# Fitting a nanobody to an ATP-binding cassette domain

A surface that mixes oily patches with charged and polar loops poses an awkward problem: a binder must cover the hydrophobic parts without stranding polar groups away from water. The target here, an ATP-binding cassette domain-containing protein from Coprobacillaceae, offered such a surface to a nanobody. Nothing was measured at the bench; all structures and effects came from a prediction model.

Target sequence: MSLKVSHLYKSYDKPIIQDFSYTFEDNHIYAITGPSGCGKTTLLYLLGFLEKKDQGSILIDDKEPKSIQKLYKHTIGFLFQNYALIENETIEQNLKMILKKDQYSLIPEVLKQVGIEAPITQKIYKLSGGQQQRIALARLLLHDTKIILCDEPTGNLDKENRDIVFDILYKLSRKGKIVIMVTHDLELASRCDEEIKL

Starting nanobody: QVQLQESGGGLVQPGGSLRLSCAASGSFKRIFRMGWYRQAPGKQREQVATITRSGSESYADSVKGRFTISRDNAKNTVYLQMNSLKPEDTAVYYCNAALFRGVYEPEISWGQGTQVTVSS

Residues are numbered sequentially along each chain, not by an antibody scheme. Every substitution was in the nanobody, and each variant was built on and compared with the reference, the best design up to that point.

## 1. p.Ser58Gly

Ser58, in CDR2, only grazed target Gln81 and Asn156. With glycine there, predicted affinity was essentially unchanged, and the reference stayed. The variant could not be placed confidently, but the serine probably contributed little.

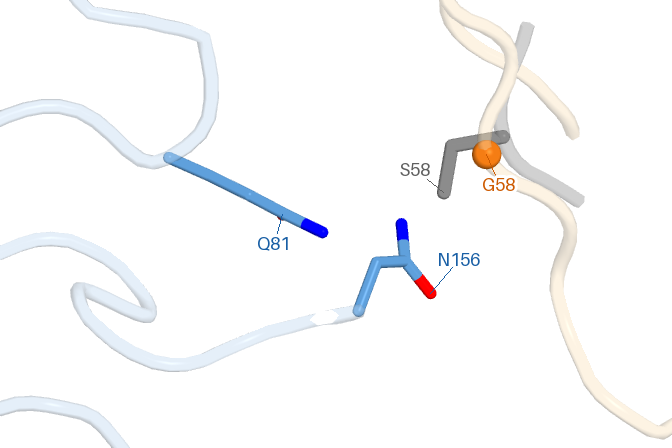
p.Ser58Gly near Gln81 and Asn156, with the old side chain in gray, the new one in orange and target residues in blue. Dashes in these pictures mark polar contacts in a single prediction; only those that persist from model to model count as bonds in the text.

## 2. p.Ile108Val

In CDR3, Ile108 rested against target Tyr45 and Leu50. Shortening it to valine brought a predicted loss. No reliable pose emerged, though one carbon fewer may have left this hydrophobic patch poorly covered.

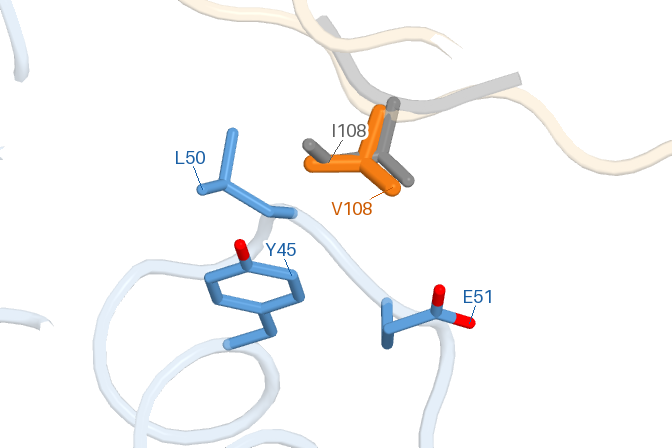
p.Ile108Val beside target Tyr45, Leu50 and Glu51.

## 3. p.Glu105Tyr

Glu105 of CDR3 lay along target Gln69 and Tyr72. The predicted effect of tyrosine was negative. The binding geometry was uncertain, leaving open whether the added ring or the missing charge mattered.

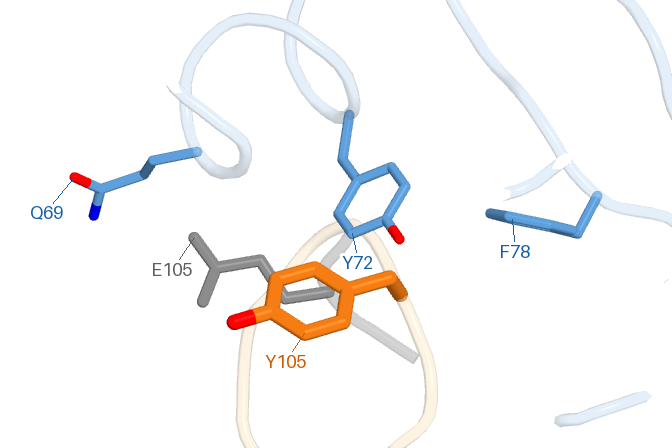
p.Glu105Tyr with target Gln69, Tyr72 and Phe78.

## 4. p.Ser54Asp and p.Phe100Glu

Ser54 in CDR2 hydrogen-bonded to target Glu87, while Phe100 in CDR3 leaned on target Ala84. Making both acidic decreased predicted affinity, and no dependable pose resulted. Aspartate might have repelled Glu87, and glutamate would suit a nonpolar contact poorly, but neither was tested alone.

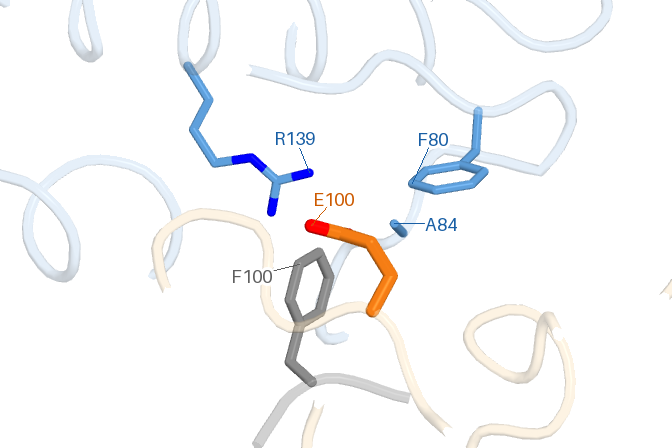
p.Phe100Glu among target Phe80, Ala84 and Arg139.

## 5. p.Arg53Ser and p.Ser54Tyr

Arg53 of CDR2 scarcely reached target Glu87, which Ser54 held through backbone and side chain. Together, the two substitutions gave a predicted gain and became the new reference. Ser53 now hydrogen-bonded to Glu87, and Tyr54 lay against Glu87 and target Tyr125. The pair plausibly kept a partner for the carboxylate while covering more surface, although the credit could not be divided.

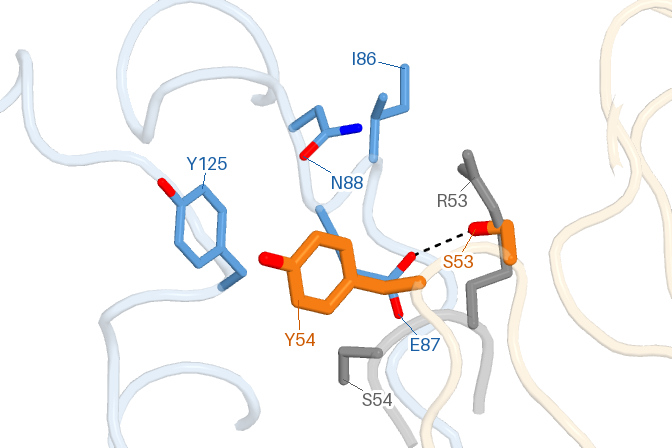
p.Arg53Ser and p.Ser54Tyr by target Ile86, Glu87, Asn88 and Tyr125.

## 6. p.Ile108Leu

Leucine replaced its isomer Ile108, which covered target Tyr45 and Leu50. Predicted affinity decreased. The pose was unresolved, but alongside valine, this suggested that both the size and the branching of isoleucine mattered.

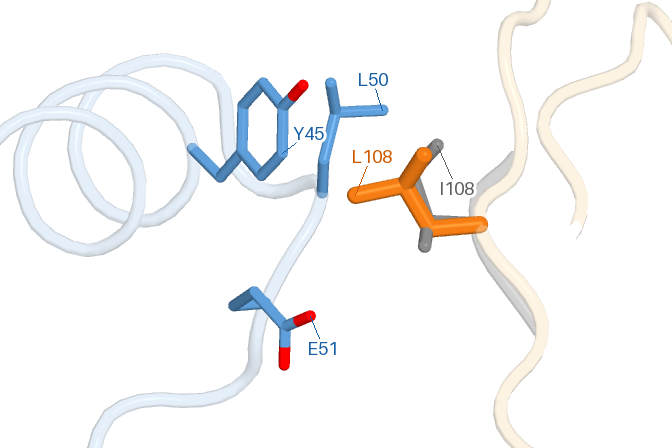
p.Ile108Leu next to target Tyr45, Leu50 and Glu51.

## 7. p.Phe32Ser

The ring of Phe32, in CDR1, sat on target Phe80 and Ala84. Exchanging it for serine caused a large predicted loss. No trustworthy pose was found; a small hydroxyl side chain presumably could not replace that nonpolar cover.

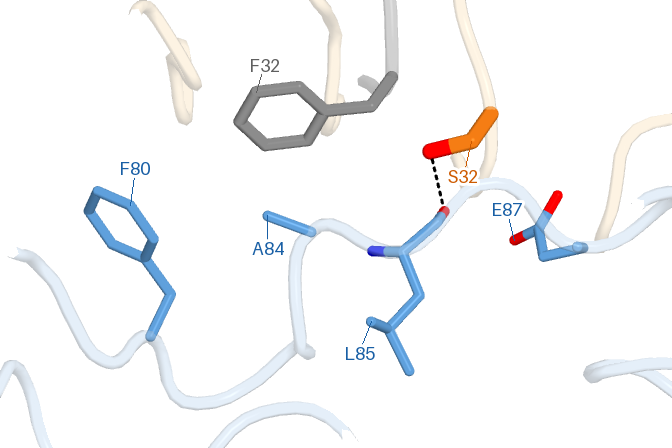
p.Phe32Ser with target Phe80, Ala84, Leu85 and Glu87.

## 8. p.Ala98Met

Ala98, at the base of CDR3, had no consistent contact with the target. Methionine had a positive predicted effect and was carried forward. It reached target Phe80, and the nanobody's Gln44 hydrogen-bonded to the backbone of target Pro15. The flexible thioether chain likely filled space that alanine left empty.

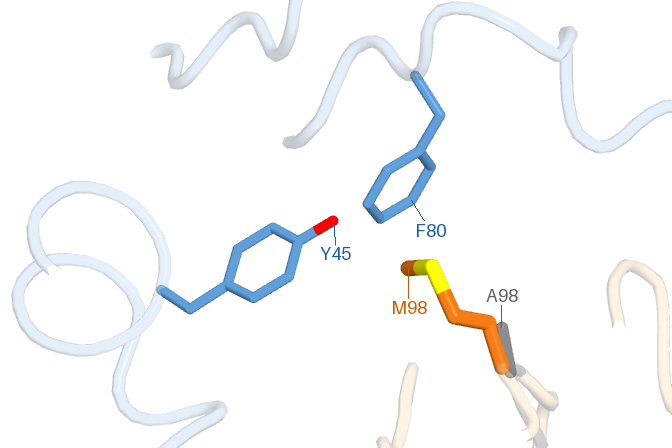
p.Ala98Met near target Tyr45 and Phe80.

## 9. p.Pro106Phe

Pro106 in CDR3 nestled among target Leu50, Tyr72 and Phe78. With phenylalanine, predicted affinity decreased sharply. The new ring met Phe78, Phe80 and Ala84 instead, and the nanobody's Gln44 lost its bond to target Pro15. Proline's compact shape and constrained backbone probably mattered more than extra hydrophobic bulk.

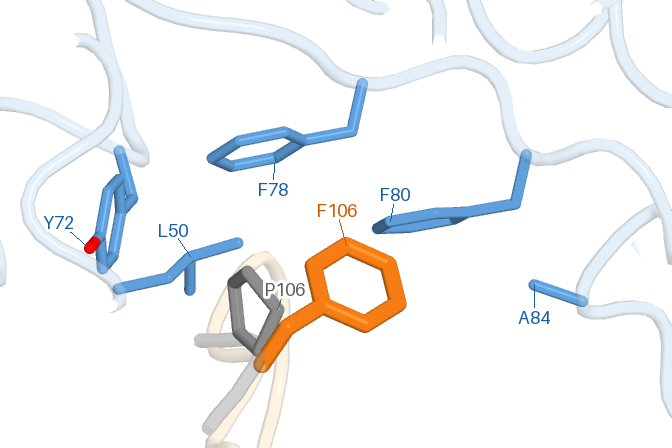
p.Pro106Phe amid target Leu50, Tyr72, Phe78, Phe80 and Ala84.

## 10. p.Val103Ser

Val103 of CDR3 touched target Met97 and Ile98. Serine increased predicted affinity and joined the reference. It only brushed Met97, but the nanobody's Phe100 gained contact with target Ile86 and Met97, even as hydrogen bonds from Gln44 and Ser53 dropped away. A smaller residue may have let the loop settle more favorably.

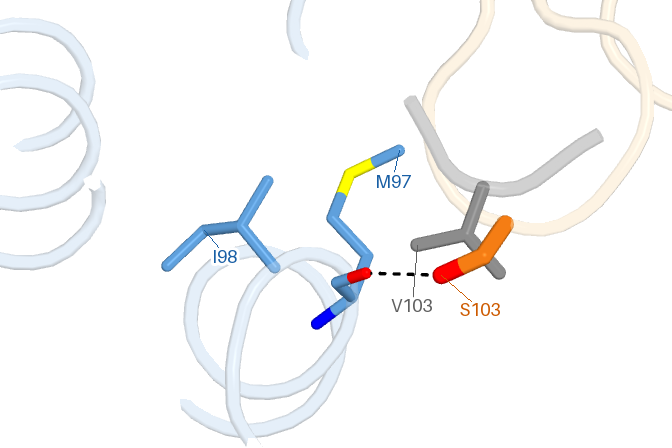
p.Val103Ser beside target Met97 and Ile98.

## 11. p.Arg30Ser

Arg30 in CDR1 lay against target Ile86. The predicted effect of serine was negative. It hardly reached Ile86, and the nanobody's Phe100 slipped off target Ile86 and Met97. Arginine's long aliphatic stem may have helped hold this cluster together.

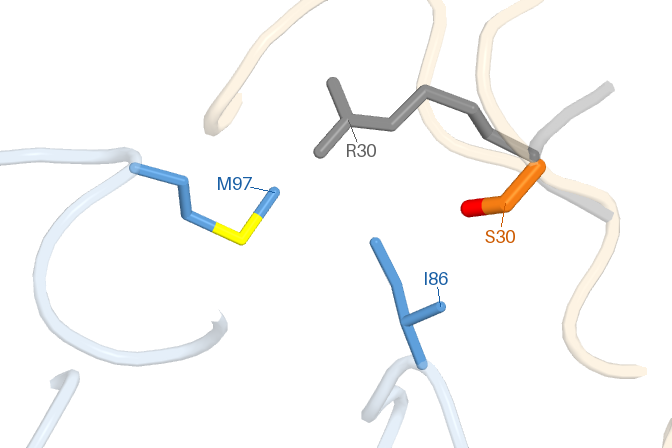
p.Arg30Ser near target Ile86 and Met97.

## 12. p.Phe32Ser

Phe32 still covered target Phe80 and Ala84 when serine was tried in the updated reference. The result was a predicted loss. Ser32 barely met Ala84, and the nanobody's Phe100 left target Ile86 and Met97, suggesting that the ring also supported nearby packing.

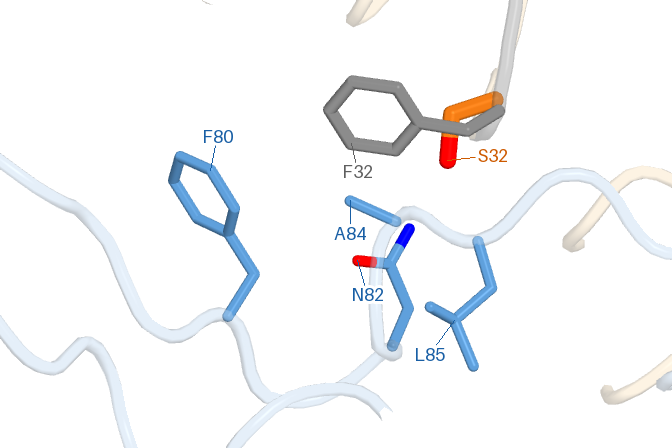
p.Phe32Ser with target Phe80, Asn82, Ala84 and Leu85.

## 13. p.Phe100Trp

Phe100 spanned target Ala84, Ile86 and Met97. Tryptophan left predicted affinity about level and was not adopted. It added contacts with target Phe80 and Arg139 and a hydrogen bond to the Ala84 backbone, but gave up Ile86. The changes apparently offset one another.

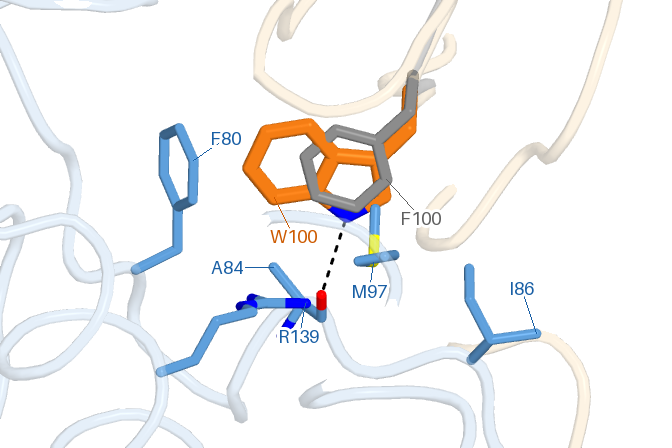
p.Phe100Trp among target Phe80, Ala84, Ile86, Met97 and Arg139.

## 14. p.Ser53Ile

Ser53 hydrogen-bonded through its backbone to target Glu87. Isoleucine produced a large predicted loss. The complex could not be modelled with confidence, but a branched, nonpolar side chain could have crowded the carboxylate while offering it no hydrogen bond.

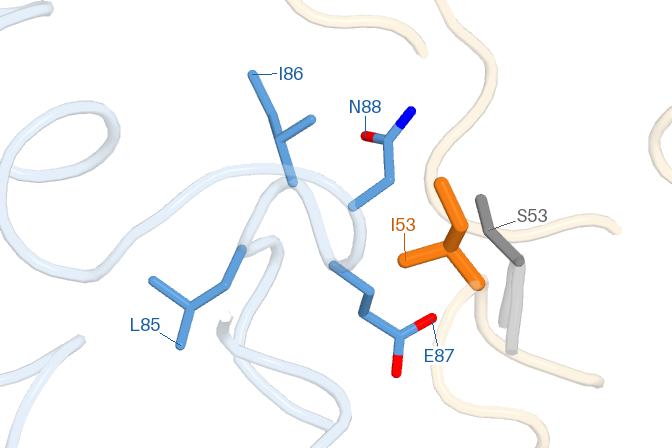
p.Ser53Ile, laid onto the earlier design's pose, by target Leu85, Ile86, Glu87 and Asn88.

## 15. p.Tyr104Gly

Tyr104 in CDR3 contacted target Met97, Ile98, Arg139 and His143. The predicted effect of glycine was strongly negative. Only a faint contact with Ile98 remained. Removing the ring probably cost an anchor and may also have loosened the loop.

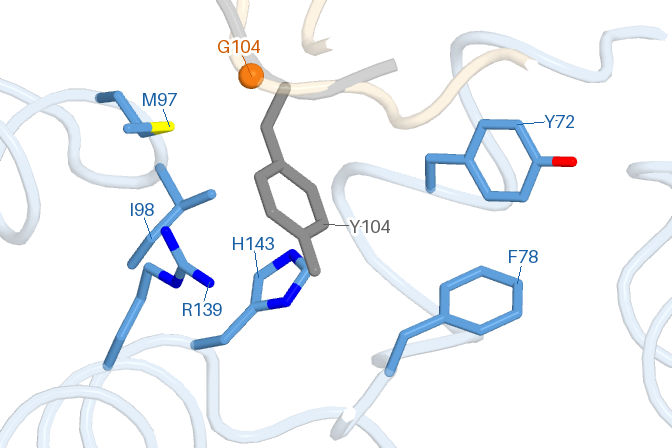
p.Tyr104Gly with target Tyr72, Phe78, Met97, Ile98, Arg139 and His143.

## 16. p.Ser103Tyr

Ser103 lightly touched target Met97. Changing it to tyrosine decreased predicted affinity. Tyr103 packed against Met97, but the nanobody's Phe100 and Tyr104 both lost that partner, and Phe100 also left target Ile86. As the comparison with valine suggested, bulk here seemed to come at its neighbors' expense.

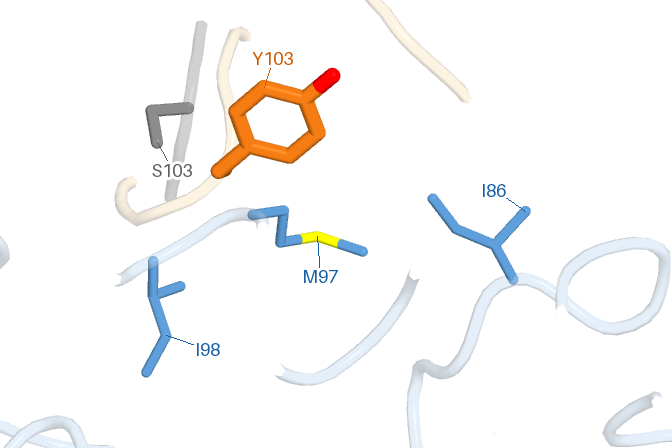
p.Ser103Tyr near target Ile86, Met97 and Ile98.

## 17. p.Arg33Gln

Arg33 in CDR1 had begun with a salt bridge to target Asp151, but by now merely skimmed target Tyr45. Glutamine delivered a predicted gain and entered the reference. It hydrogen-bonded to and rested on target Asn82, which the nanobody's Phe32 also reached, while framework Gln39 engaged target Tyr12. A shorter, neutral amide likely suited this spot better than an underused charge.

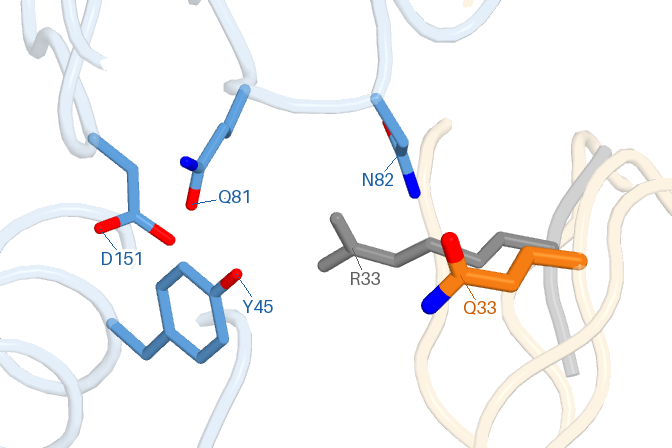
p.Arg33Gln with target Tyr45, Gln81, Asn82 and Asp151.

## 18. p.Phe32Ser

Phe32, now lying on target Asn82 and Ala84, was again changed to serine. Predicted affinity decreased steeply. Ser32 kept just a glancing contact with Ala84; the nanobody's Arg30 lost a salt bridge to target Glu89, and Gln39 let go of target Tyr12. The ring seemingly steadied contacts well beyond its own.

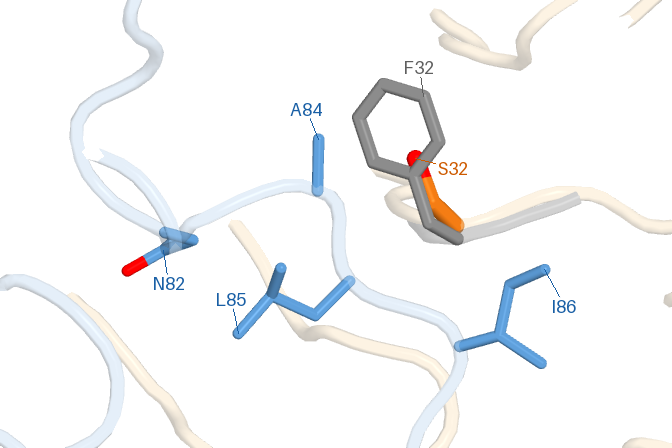
p.Phe32Ser by target Asn82, Ala84, Leu85 and Ile86.

## What this target wants from a binder

The best design was variant 17, carrying p.Arg33Gln, p.Arg53Ser, p.Ser54Tyr, p.Ala98Met and p.Val103Ser. It showed a large predicted gain over the start and a confidently modelled interface.

Final nanobody: QVQLQESGGGLVQPGGSLRLSCAASGSFKRIFQMGWYRQAPGKQREQVATITSYGSESYADSVKGRFTISRDNAKNTVYLQMNSLKPEDTAVYYCNAMLFRGSYEPEISWGQGTQVTVSS

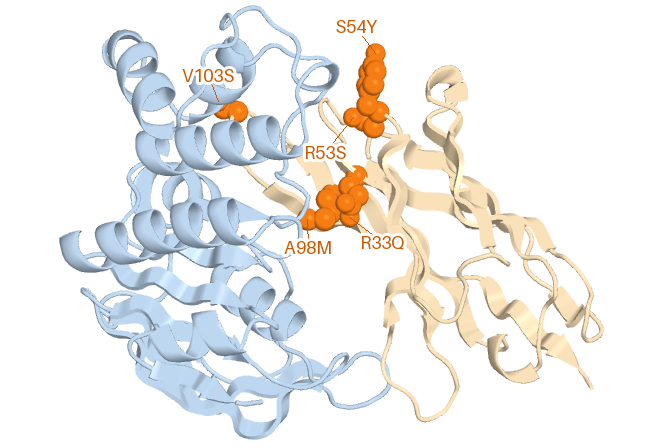
The final complex, with the target in pale blue, the binder in pale orange and side chains that differ from the start as orange spheres.

The predictions favored well-fitted hydrophobic and aromatic anchors on the nanobody: Phe32 over target Asn82 and Ala84, Met98 on target Phe80, Tyr104 against target Ile98 and His143, Pro106 among target Leu50, Tyr72 and Phe78, and Ile108 on target Tyr45 and Leu50. Position 100 accepted phenylalanine or tryptophan.

Around these, they favored Gln33 facing target Asn82, the Ser53 and Tyr54 pair at target Glu87, Arg30 reaching target Ile86 and Glu89, and a small serine at 103. Glutamate was preferred to tyrosine at 105. Framework residues, including Gln39, Gln44 and Trp110, added hydrogen bonds in the final model but were never varied.

The predictions argued against stripping the rings from 32 or 104, adding bulk at 103 or 106, placing isoleucine at 53, making 54 and 100 acidic together, or exchanging Ile108 even for its close relatives.